# Designing a minibinder against methionyl-tRNA formyltransferase

The target was bacterial methionyl-tRNA formyltransferase.

Target sequence: MTRIVFMGTPDFSVPVLRRIIDDGYEVIGVVTQPDRPVGRKKVLTPPPVKVEALKQGIPVYQPEKIRQKEEMEKILSLNPDLIITAAFGQILPKEILDAPKHGCINVHASLLPELRGGAPI

Starting binder: MSEEEKREELLRILVAALVEMGMFFGKPNPKDLSPEEKTRLADELFRDISRAVEVNLGVTFDEEDLKRLFREDLEEYFKRNQ

The predicted pose of the binder on its target:
Amino acid sequence: MTRIVFMGTPDFSVPVLRRIIDDGYEVIGVVTQPDRPVGRKKVLTPPPVKVEALKQGIPVYQPEKIRQKEEMEKILSLNPDLIITAAFGQILPKEILDAPKHGCINVHASLLPELRGGAPI
Amino acid sequence: MSEEEKREELLRILVAALVEMGMFFGKPNPKDLSPEEKTRLADELFRDISRAVEVNLGVTFDEEDLKRLFREDLEEYFKRNQ
């Protein structure tokens, strides 16, 4: 069974994560941005992808900087076969990009210009 | 797992992901779409998906196989959201 690490943050990445799980793929970890203060009241708010991952019972990783050795080693220790990114929001180091034997898939909104009106990110 | 089986799995995952993300991004409620609007949406999304498959996987896939997989995936999406 292909062991997937999913990396994503905003609300539009949630349907992607949910679909992968619903299709029966093994998501062994979710990587997302740290909780951030949101709104005028600065309420510490989990990213939408974290909320979905917790609902599904999937381990969540929230590196402040994924390029830091300790953070990178946590992700590498999962031994993913495939990494799927959907608007995670940090640049992945080469060590992570090269680790999965099936490579990395980037599902970025910039790949959908016809539907989004050509707003690359 | 063979290289071909790996590529087919990655293709299925990528198509599914792009359908979900594409449909999130501001098309009207799918159940309110006329058949003609669904056809236009499908055409627009397929162009985006074809490009995204080439960018991510670096391999030319049979266009008819990709189109069939996409149509099946999109049909299932509309069923879920009726």

All structures and binding outcomes here were predicted by computation, with no measurements behind them.

## Candidate 1

In the binder, phenylalanine 24 was changed to methionine and alanine 52 to serine. Phe24, in the first helix, had rested against target Asp11, Phe12 and Pro15, and Ala52, in the second, against target Leu111.

The predicted direction for binding was downward, so the starting design remained the template. Met24 lost target Asp11, and Ser52 left Leu111 and only grazed Asn106. Thinner packing at either site may have been responsible.

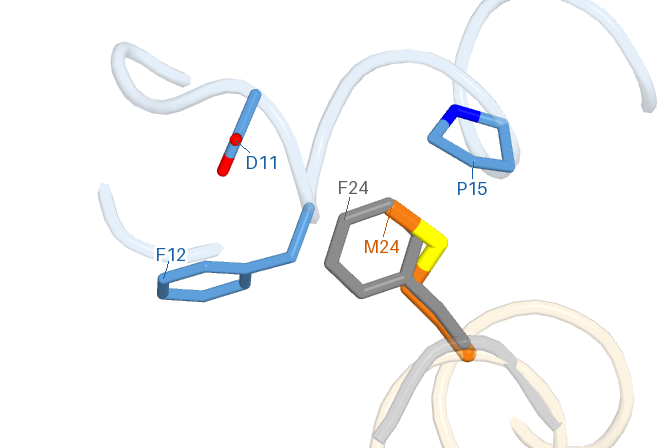
Binder phenylalanine 24 to methionine beside target Asp11, Phe12 and Pro15, with the old side chain gray, the new one orange and target residues blue. Throughout, dashed lines are the polar contacts of just the one model drawn; the text counts only contacts that most of the models share.

## Candidate 2

Aspartate 48 went to lysine and asparagine 56 to tyrosine, both in the second helix. Asp48 had hydrogen-bonded to the target backbone at Glu114 and Leu115. Asn56 had done so at Asn106, while also touching Ile105.

For modelled binding, the pair was highly detrimental and was dropped. No reliable pose emerged. Lysine cannot accept hydrogen bonds as aspartate does, and tyrosine is much bulkier than asparagine, so either could have disrupted these backbone contacts.

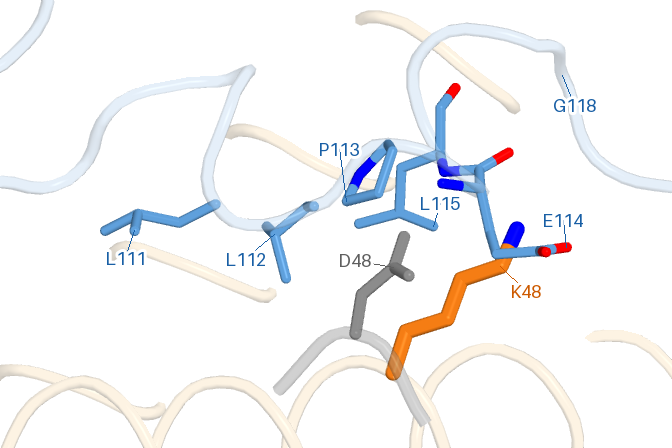
Binder aspartate 48 to lysine near target Leu112, Glu114 and Leu115.

## Candidate 3

This candidate changed glycine 22 to glutamate, asparagine 56 to glutamate and arginine 80 to glutamine. Gly22 had brushed target Leu112 and Leu115, Asn56 had held target Ile105 and Asn106, and Arg80, in the third helix, had sat near the similarly charged target Arg19.

With these introduced, the design became a weaker predicted binder, and the template stood. Glu22 only skimmed target Leu115, Glu56 kept Asn106 but lost Ile105, and Gln80 found no steady partner. Binder Leu45 and Asp48 also lost contacts around target Glu114 and Leu115, which may explain the decline.

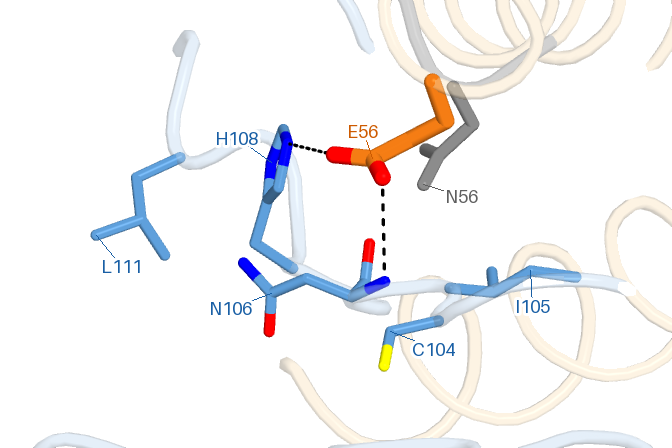
Binder asparagine 56 to glutamate near target Ile105 and Asn106.

## Candidate 4

The substitutions were isoleucine 13 to alanine, glutamate 20 to glutamine and glutamate 44 to lysine. Ile13 had leaned on target Tyr25. Glu20 had lain against target Pro15 and Val16 and formed a salt bridge with Arg19, while Glu44 had scarcely reached target Glu114 and Leu115.

Predicted binding moved sharply downward, and none was kept. The binder could not be placed with confidence. Removing both hydrophobic bulk and a charge pair from the first helix was a plausible cause.

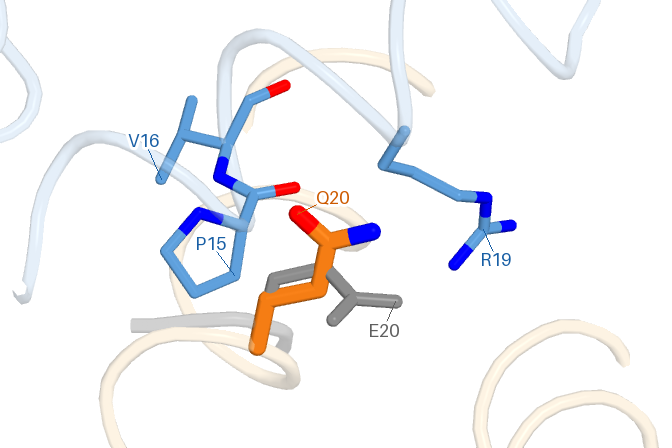
Binder glutamate 20 to glutamine, overlaid on the template's pose, near target Pro15, Val16 and Arg19.

## Candidate 5

Leucine 14, which had touched target Ile105 from the first helix, was changed to methionine. Arginine 80, near target Arg19, was changed to leucine.

The pair was strongly detrimental to computed binding and was discarded. Met14 still met target Ile105, and Leu80 had no lasting contact. Nearby packing rearranged, with binder Leu10 leaving target Ile105 and binder Met21 trading target Leu112 for Ala86. These shifts did not clearly account for so large a loss.

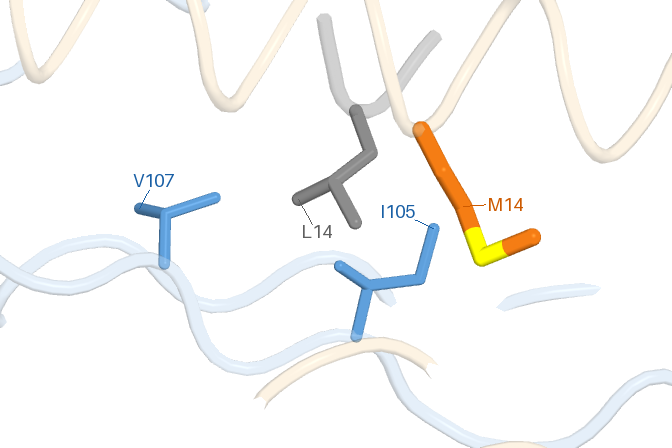
Binder leucine 14 to methionine beside target Ile105 and Val107.

## Candidate 6

Here lysine 6 went to tryptophan, leucine 10 to glutamine and arginine 80 to glutamate. Early in the first helix, Lys6 had touched target His102, and Leu10 had covered target Leu82 and Ile105. Arg80 had been near target Arg19.

The design became a much weaker binder in the prediction, leaving the template unchanged. Trp6 and Gln10 both hydrogen-bonded to target His102, but Gln10 lost Leu82, and binder Glu9 lost its bond to target Thr2. Glu80 found no stable partner. The new hydrogen bonds probably could not repay putting a polar group on a hydrophobic patch.

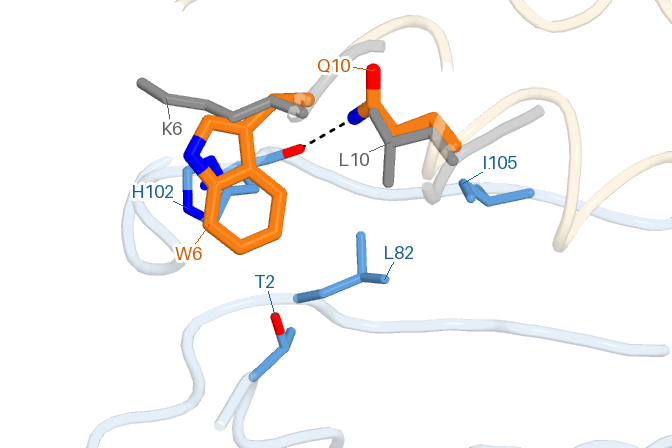
Binder leucine 10 to glutamine and lysine 6 to tryptophan among target Thr2, Leu82, His102 and Ile105.

## Candidate 7

The only substitution was phenylalanine 24 to aspartate, replacing the ring that lay on target Asp11, Phe12 and Pro15.

The expected direction for binding was steeply downward, and Phe24 stayed. Asp24 hardly reached target Phe12 and Pro15. A short, charged side chain likely left this surface uncovered while bringing negative charge toward target Asp11.

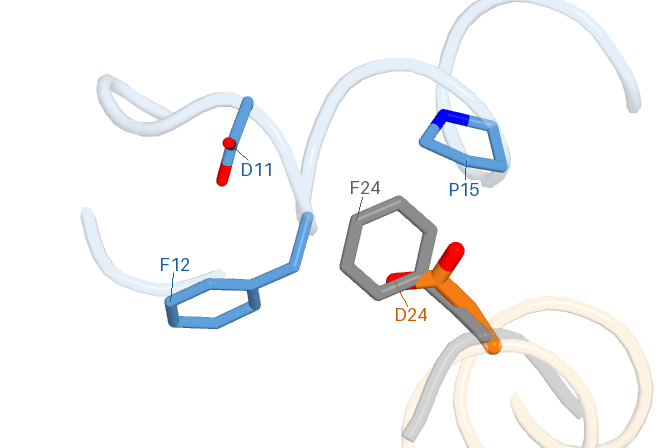
Binder phenylalanine 24 to aspartate near target Asp11, Phe12 and Pro15.

## Candidate 8

In the third helix, aspartate 73 went to glutamate and arginine 80 to glutamine. Asp73 had formed a salt bridge with target Arg19, whereas Arg80 had put a like charge near it.

As far as predicted binding went, the pair was beneficial, and it became the template. Glu73 kept the bridge and added a backbone hydrogen bond with target Arg19, although it approached the acidic Asp23. Binder Glu76 now touched that arginine too, and Gln80 made only glancing contacts. Longer reach and relief of repulsion may both have helped.

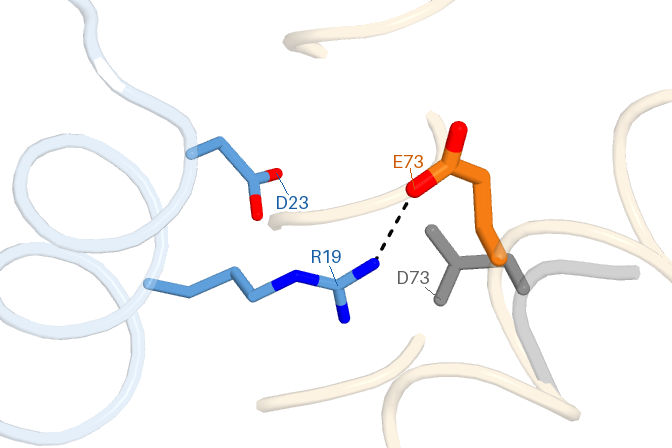
Binder aspartate 73 to glutamate beside target Arg19 and Asp23.

## Candidate 9

Lysine 6 was changed to asparagine and glutamate 9 to glycine. Lys6 had touched target His102, while Glu9 had hydrogen-bonded to target Thr2 and rested on Tyr25.

Once these were introduced, modelled binding became far weaker, and they were set aside. Asn6 gained a hydrogen bond to target His102, but Gly9 lost Thr2 and nearly lost Tyr25. Glycine also tends to destabilize helices, making it the likelier cause.

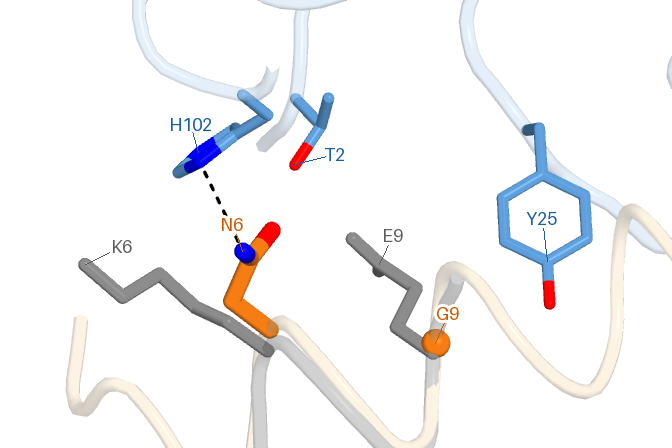
Binder glutamate 9 to glycine and lysine 6 to asparagine near target Thr2, Tyr25 and His102.

## Candidate 10

Glutamate 20 alone was changed to lysine. It had contacted target Pro15 and Val16 and paired with Arg19.

Predicted binding headed far downward, so Glu20 was retained. No dependable pose was found. Charge reversal presumably turned attraction to target Arg19 into repulsion. Together with candidate 4, this suggested that the position needed its negative charge.

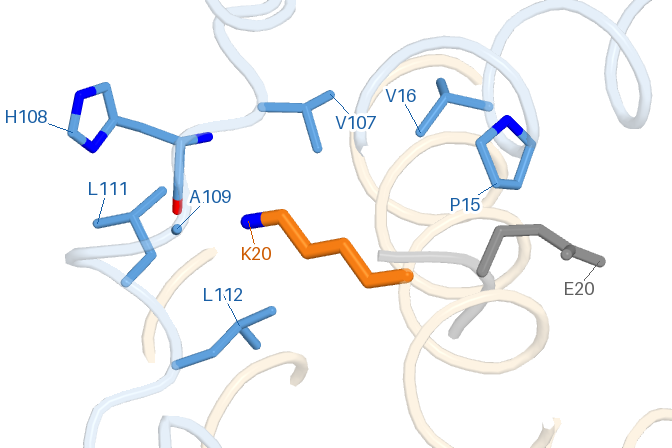
Binder glutamate 20 to lysine, overlaid on the template's pose, with target Pro15, Val16 and Val107.

## Candidate 11

Glutamate 73 went to arginine. The glutamate had been bridged to target Arg19, with target Asp23 close by.

The substitution was detrimental to computed binding and was not adopted. Arg73 formed a salt bridge with target Asp23 but now faced a like charge in Arg19, which binder Glu76 stopped touching. Of the two target charges, Arg19 appeared the more valuable partner.

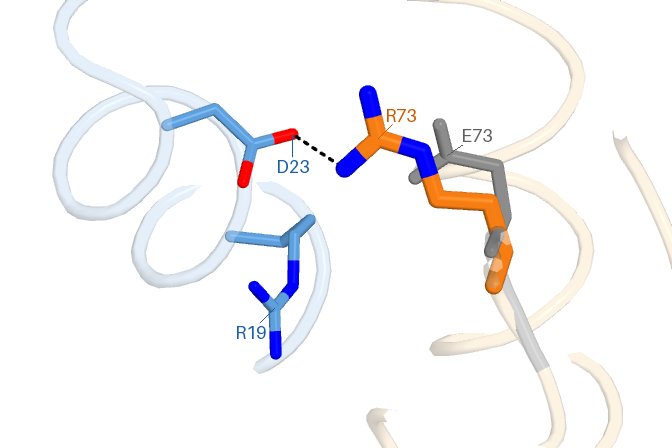
Binder glutamate 73 to arginine near target Arg19 and Asp23.

## Candidate 12

This candidate changed leucine 18 to phenylalanine and arginine 47 to glutamate. Leu18, in the first helix, had nestled against target Val107 and Leu112. Arg47, in the second, had only brushed target Glu114.

The design became a far weaker predicted binder, and the template held. Phe18 kept both partners and added target Leu111, while Glu47 had no steady contact. The contacts did not explain the loss, though crowding by the ring or an acid near target Glu114 might have contributed.

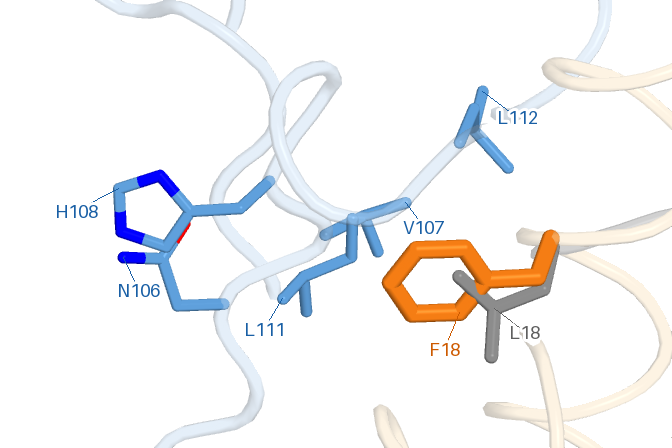
Binder leucine 18 to phenylalanine among target Val107, Leu111 and Leu112.

## Candidate 13

Arginine 47 went to aspartate and asparagine 56 to isoleucine. Arg47 had grazed target Glu114, and Asn56 had hydrogen-bonded to the backbone of target Asn106.

The computed effect on binding was sharply downward, and both were rejected. The complex had no trustworthy pose. An isoleucine side chain cannot hydrogen-bond, which offered one explanation, but an acid at position 47 had also accompanied the previous loss.

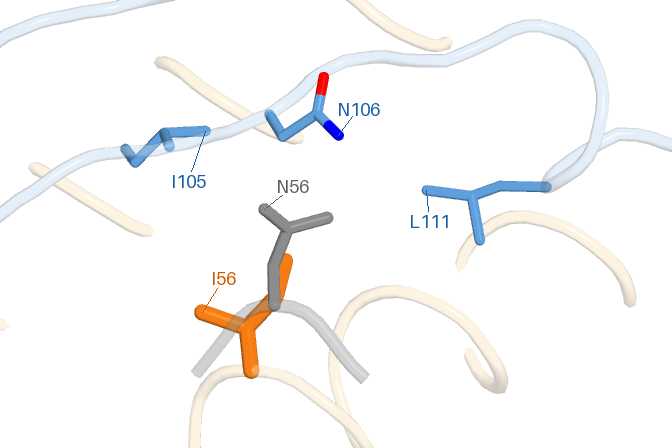
Binder asparagine 56 to isoleucine, overlaid on the template's pose, near target Ile105 and Asn106.

## Candidate 14

Along the first helix, lysine 6 went to glutamine, glycine 22 to glutamate and phenylalanine 24 to tyrosine. Lys6 had touched target His102, Gly22 had skimmed target Leu112 and Leu115, and Phe24 had lain on target Asp11 and Phe12.

For predicted binding, the set was beneficial, and it became the template. The pose shifted. Tyr24 hydrogen-bonded to target Asp11 while covering Phe12 and Pro15. Glu22 met target Ala109 and hydrogen-bonded to Ser110, as did binder Asp48, while Gln6 only brushed target His102. Adding polar contacts while keeping the ring probably helped, though no substitution was tested alone.

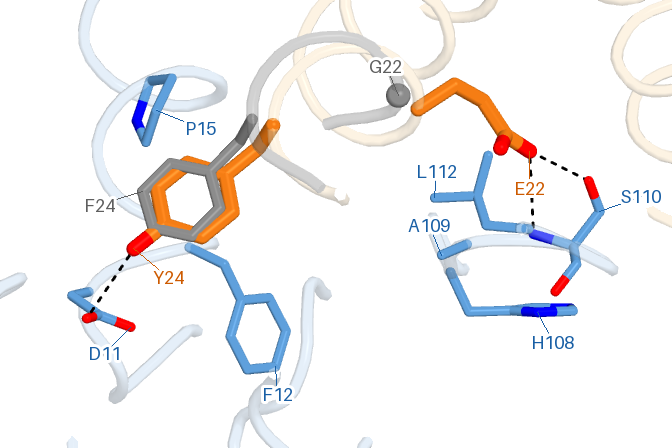
Binder phenylalanine 24 to tyrosine and glycine 22 to glutamate with target Asp11, Phe12, Pro15, Ala109 and Ser110.

## Candidate 15

Glutamate 22 was changed to aspartate and tyrosine 24 to isoleucine. They had hydrogen-bonded to target Ser110 and Asp11, respectively.

With this pair, the binder became much weaker in the model, so the template was kept. No convincing pose remained. Aspartate may have been too short to reach target Ser110, and isoleucine offered neither a ring nor a hydroxyl.

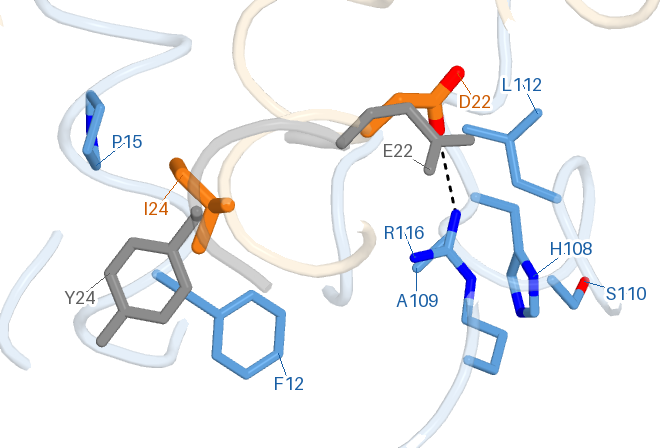
Binder glutamate 22 to aspartate and tyrosine 24 to isoleucine, overlaid on the template's pose, near target Phe12, Pro15 and Ser110.

## Candidate 16

The single substitution was asparagine 56 to glutamate. Asn56 had been hydrogen-bonded to the backbone of target Asn106.

The predicted direction for binding was upward, and this candidate became the template. Glu56 kept that bond and packed against target Ile105 and Asn106, although binder Asp48 lost its bond to target Ser110. The longer side chain seemed to suit the shifted pose. In candidate 3, with different surroundings, it had not reached Ile105.

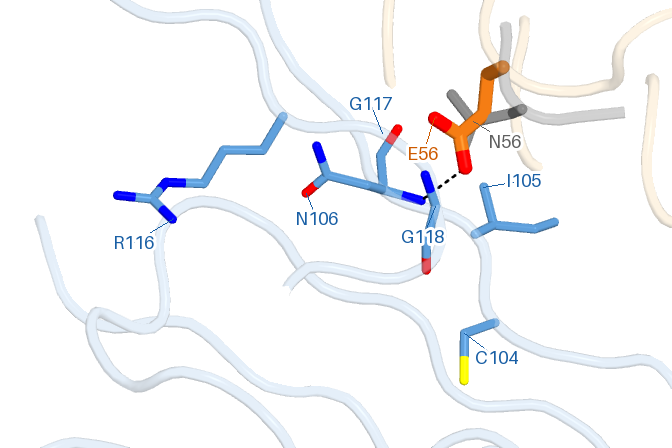
Binder asparagine 56 to glutamate beside target Ile105 and Asn106.

## Candidate 17

Leucine 14 went to phenylalanine and glycine 26 to leucine. Leu14 had touched target Ile105, while Gly26, in the loop after the first helix, had no regular partner.

As far as modelled binding went, the pair was about neutral and was not carried forward. Phe14 kept target Ile105 and added Val107, and Leu26 reached target Arg116. The extra contacts brought no evident gain, perhaps because fitting the larger side chains had a cost.

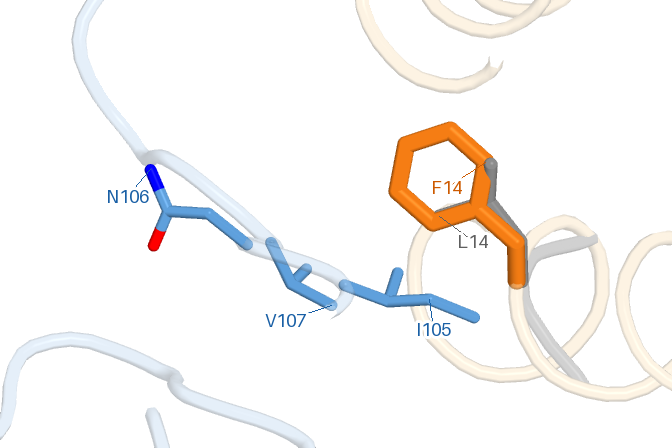
Binder leucine 14 to phenylalanine near target Ile105 and Val107.

## What the predictions favored

The best design was candidate 16, predicted to bind far better than the start and with a confidently modelled interface. It carried the substitutions Gln6, Glu22, Tyr24, Glu56, Glu73 and Gln80.

Final binder: MSEEEQREELLRILVAALVEMEMYFGKPNPKDLSPEEKTRLADELFRDISRAVEVELGVTFDEEDLKRLFREELEEYFKQNQ

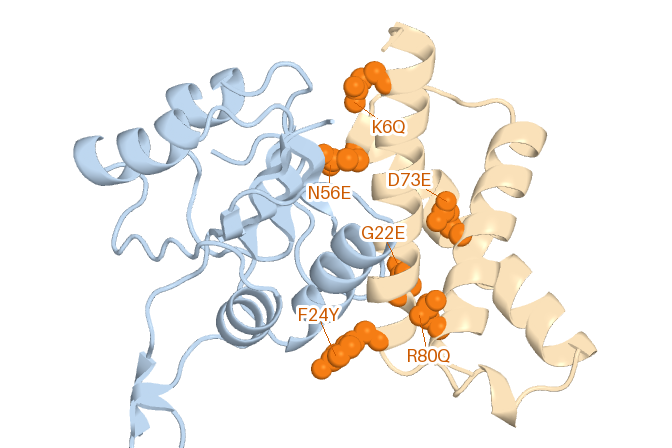
The final complex, with the target pale blue, the binder pale orange and side chains that differ from the start as orange spheres.

The predictions favored a hydrophobic face on the binder's first helix. Leu10, Leu14, Ala17 and Leu18 covered target Leu82, Ile105 and Val107. Binder Ile13 lay on target Tyr25, and binder Met21 and Phe25 on target Phe12 and Ala109. Position 24 did best with an aromatic ring, with tyrosine also bonding to target Asp11.

Around that face, the predictions favored glutamates: binder Glu20 and Glu73 for target Arg19, Glu9 for target Thr2, Glu22 for target Ser110, and Glu56 for the backbone of target Asn106. The last two paid off only in later candidates, so their value appeared to depend on context.

The clearest things to avoid were positive charge at binder positions 20 and 73 and aspartate at 24. Designs with a polar residue at 10, glycine at 9, an acid at 47, or tyrosine or isoleucine at 56 also had much weaker predicted binding, though always alongside other substitutions.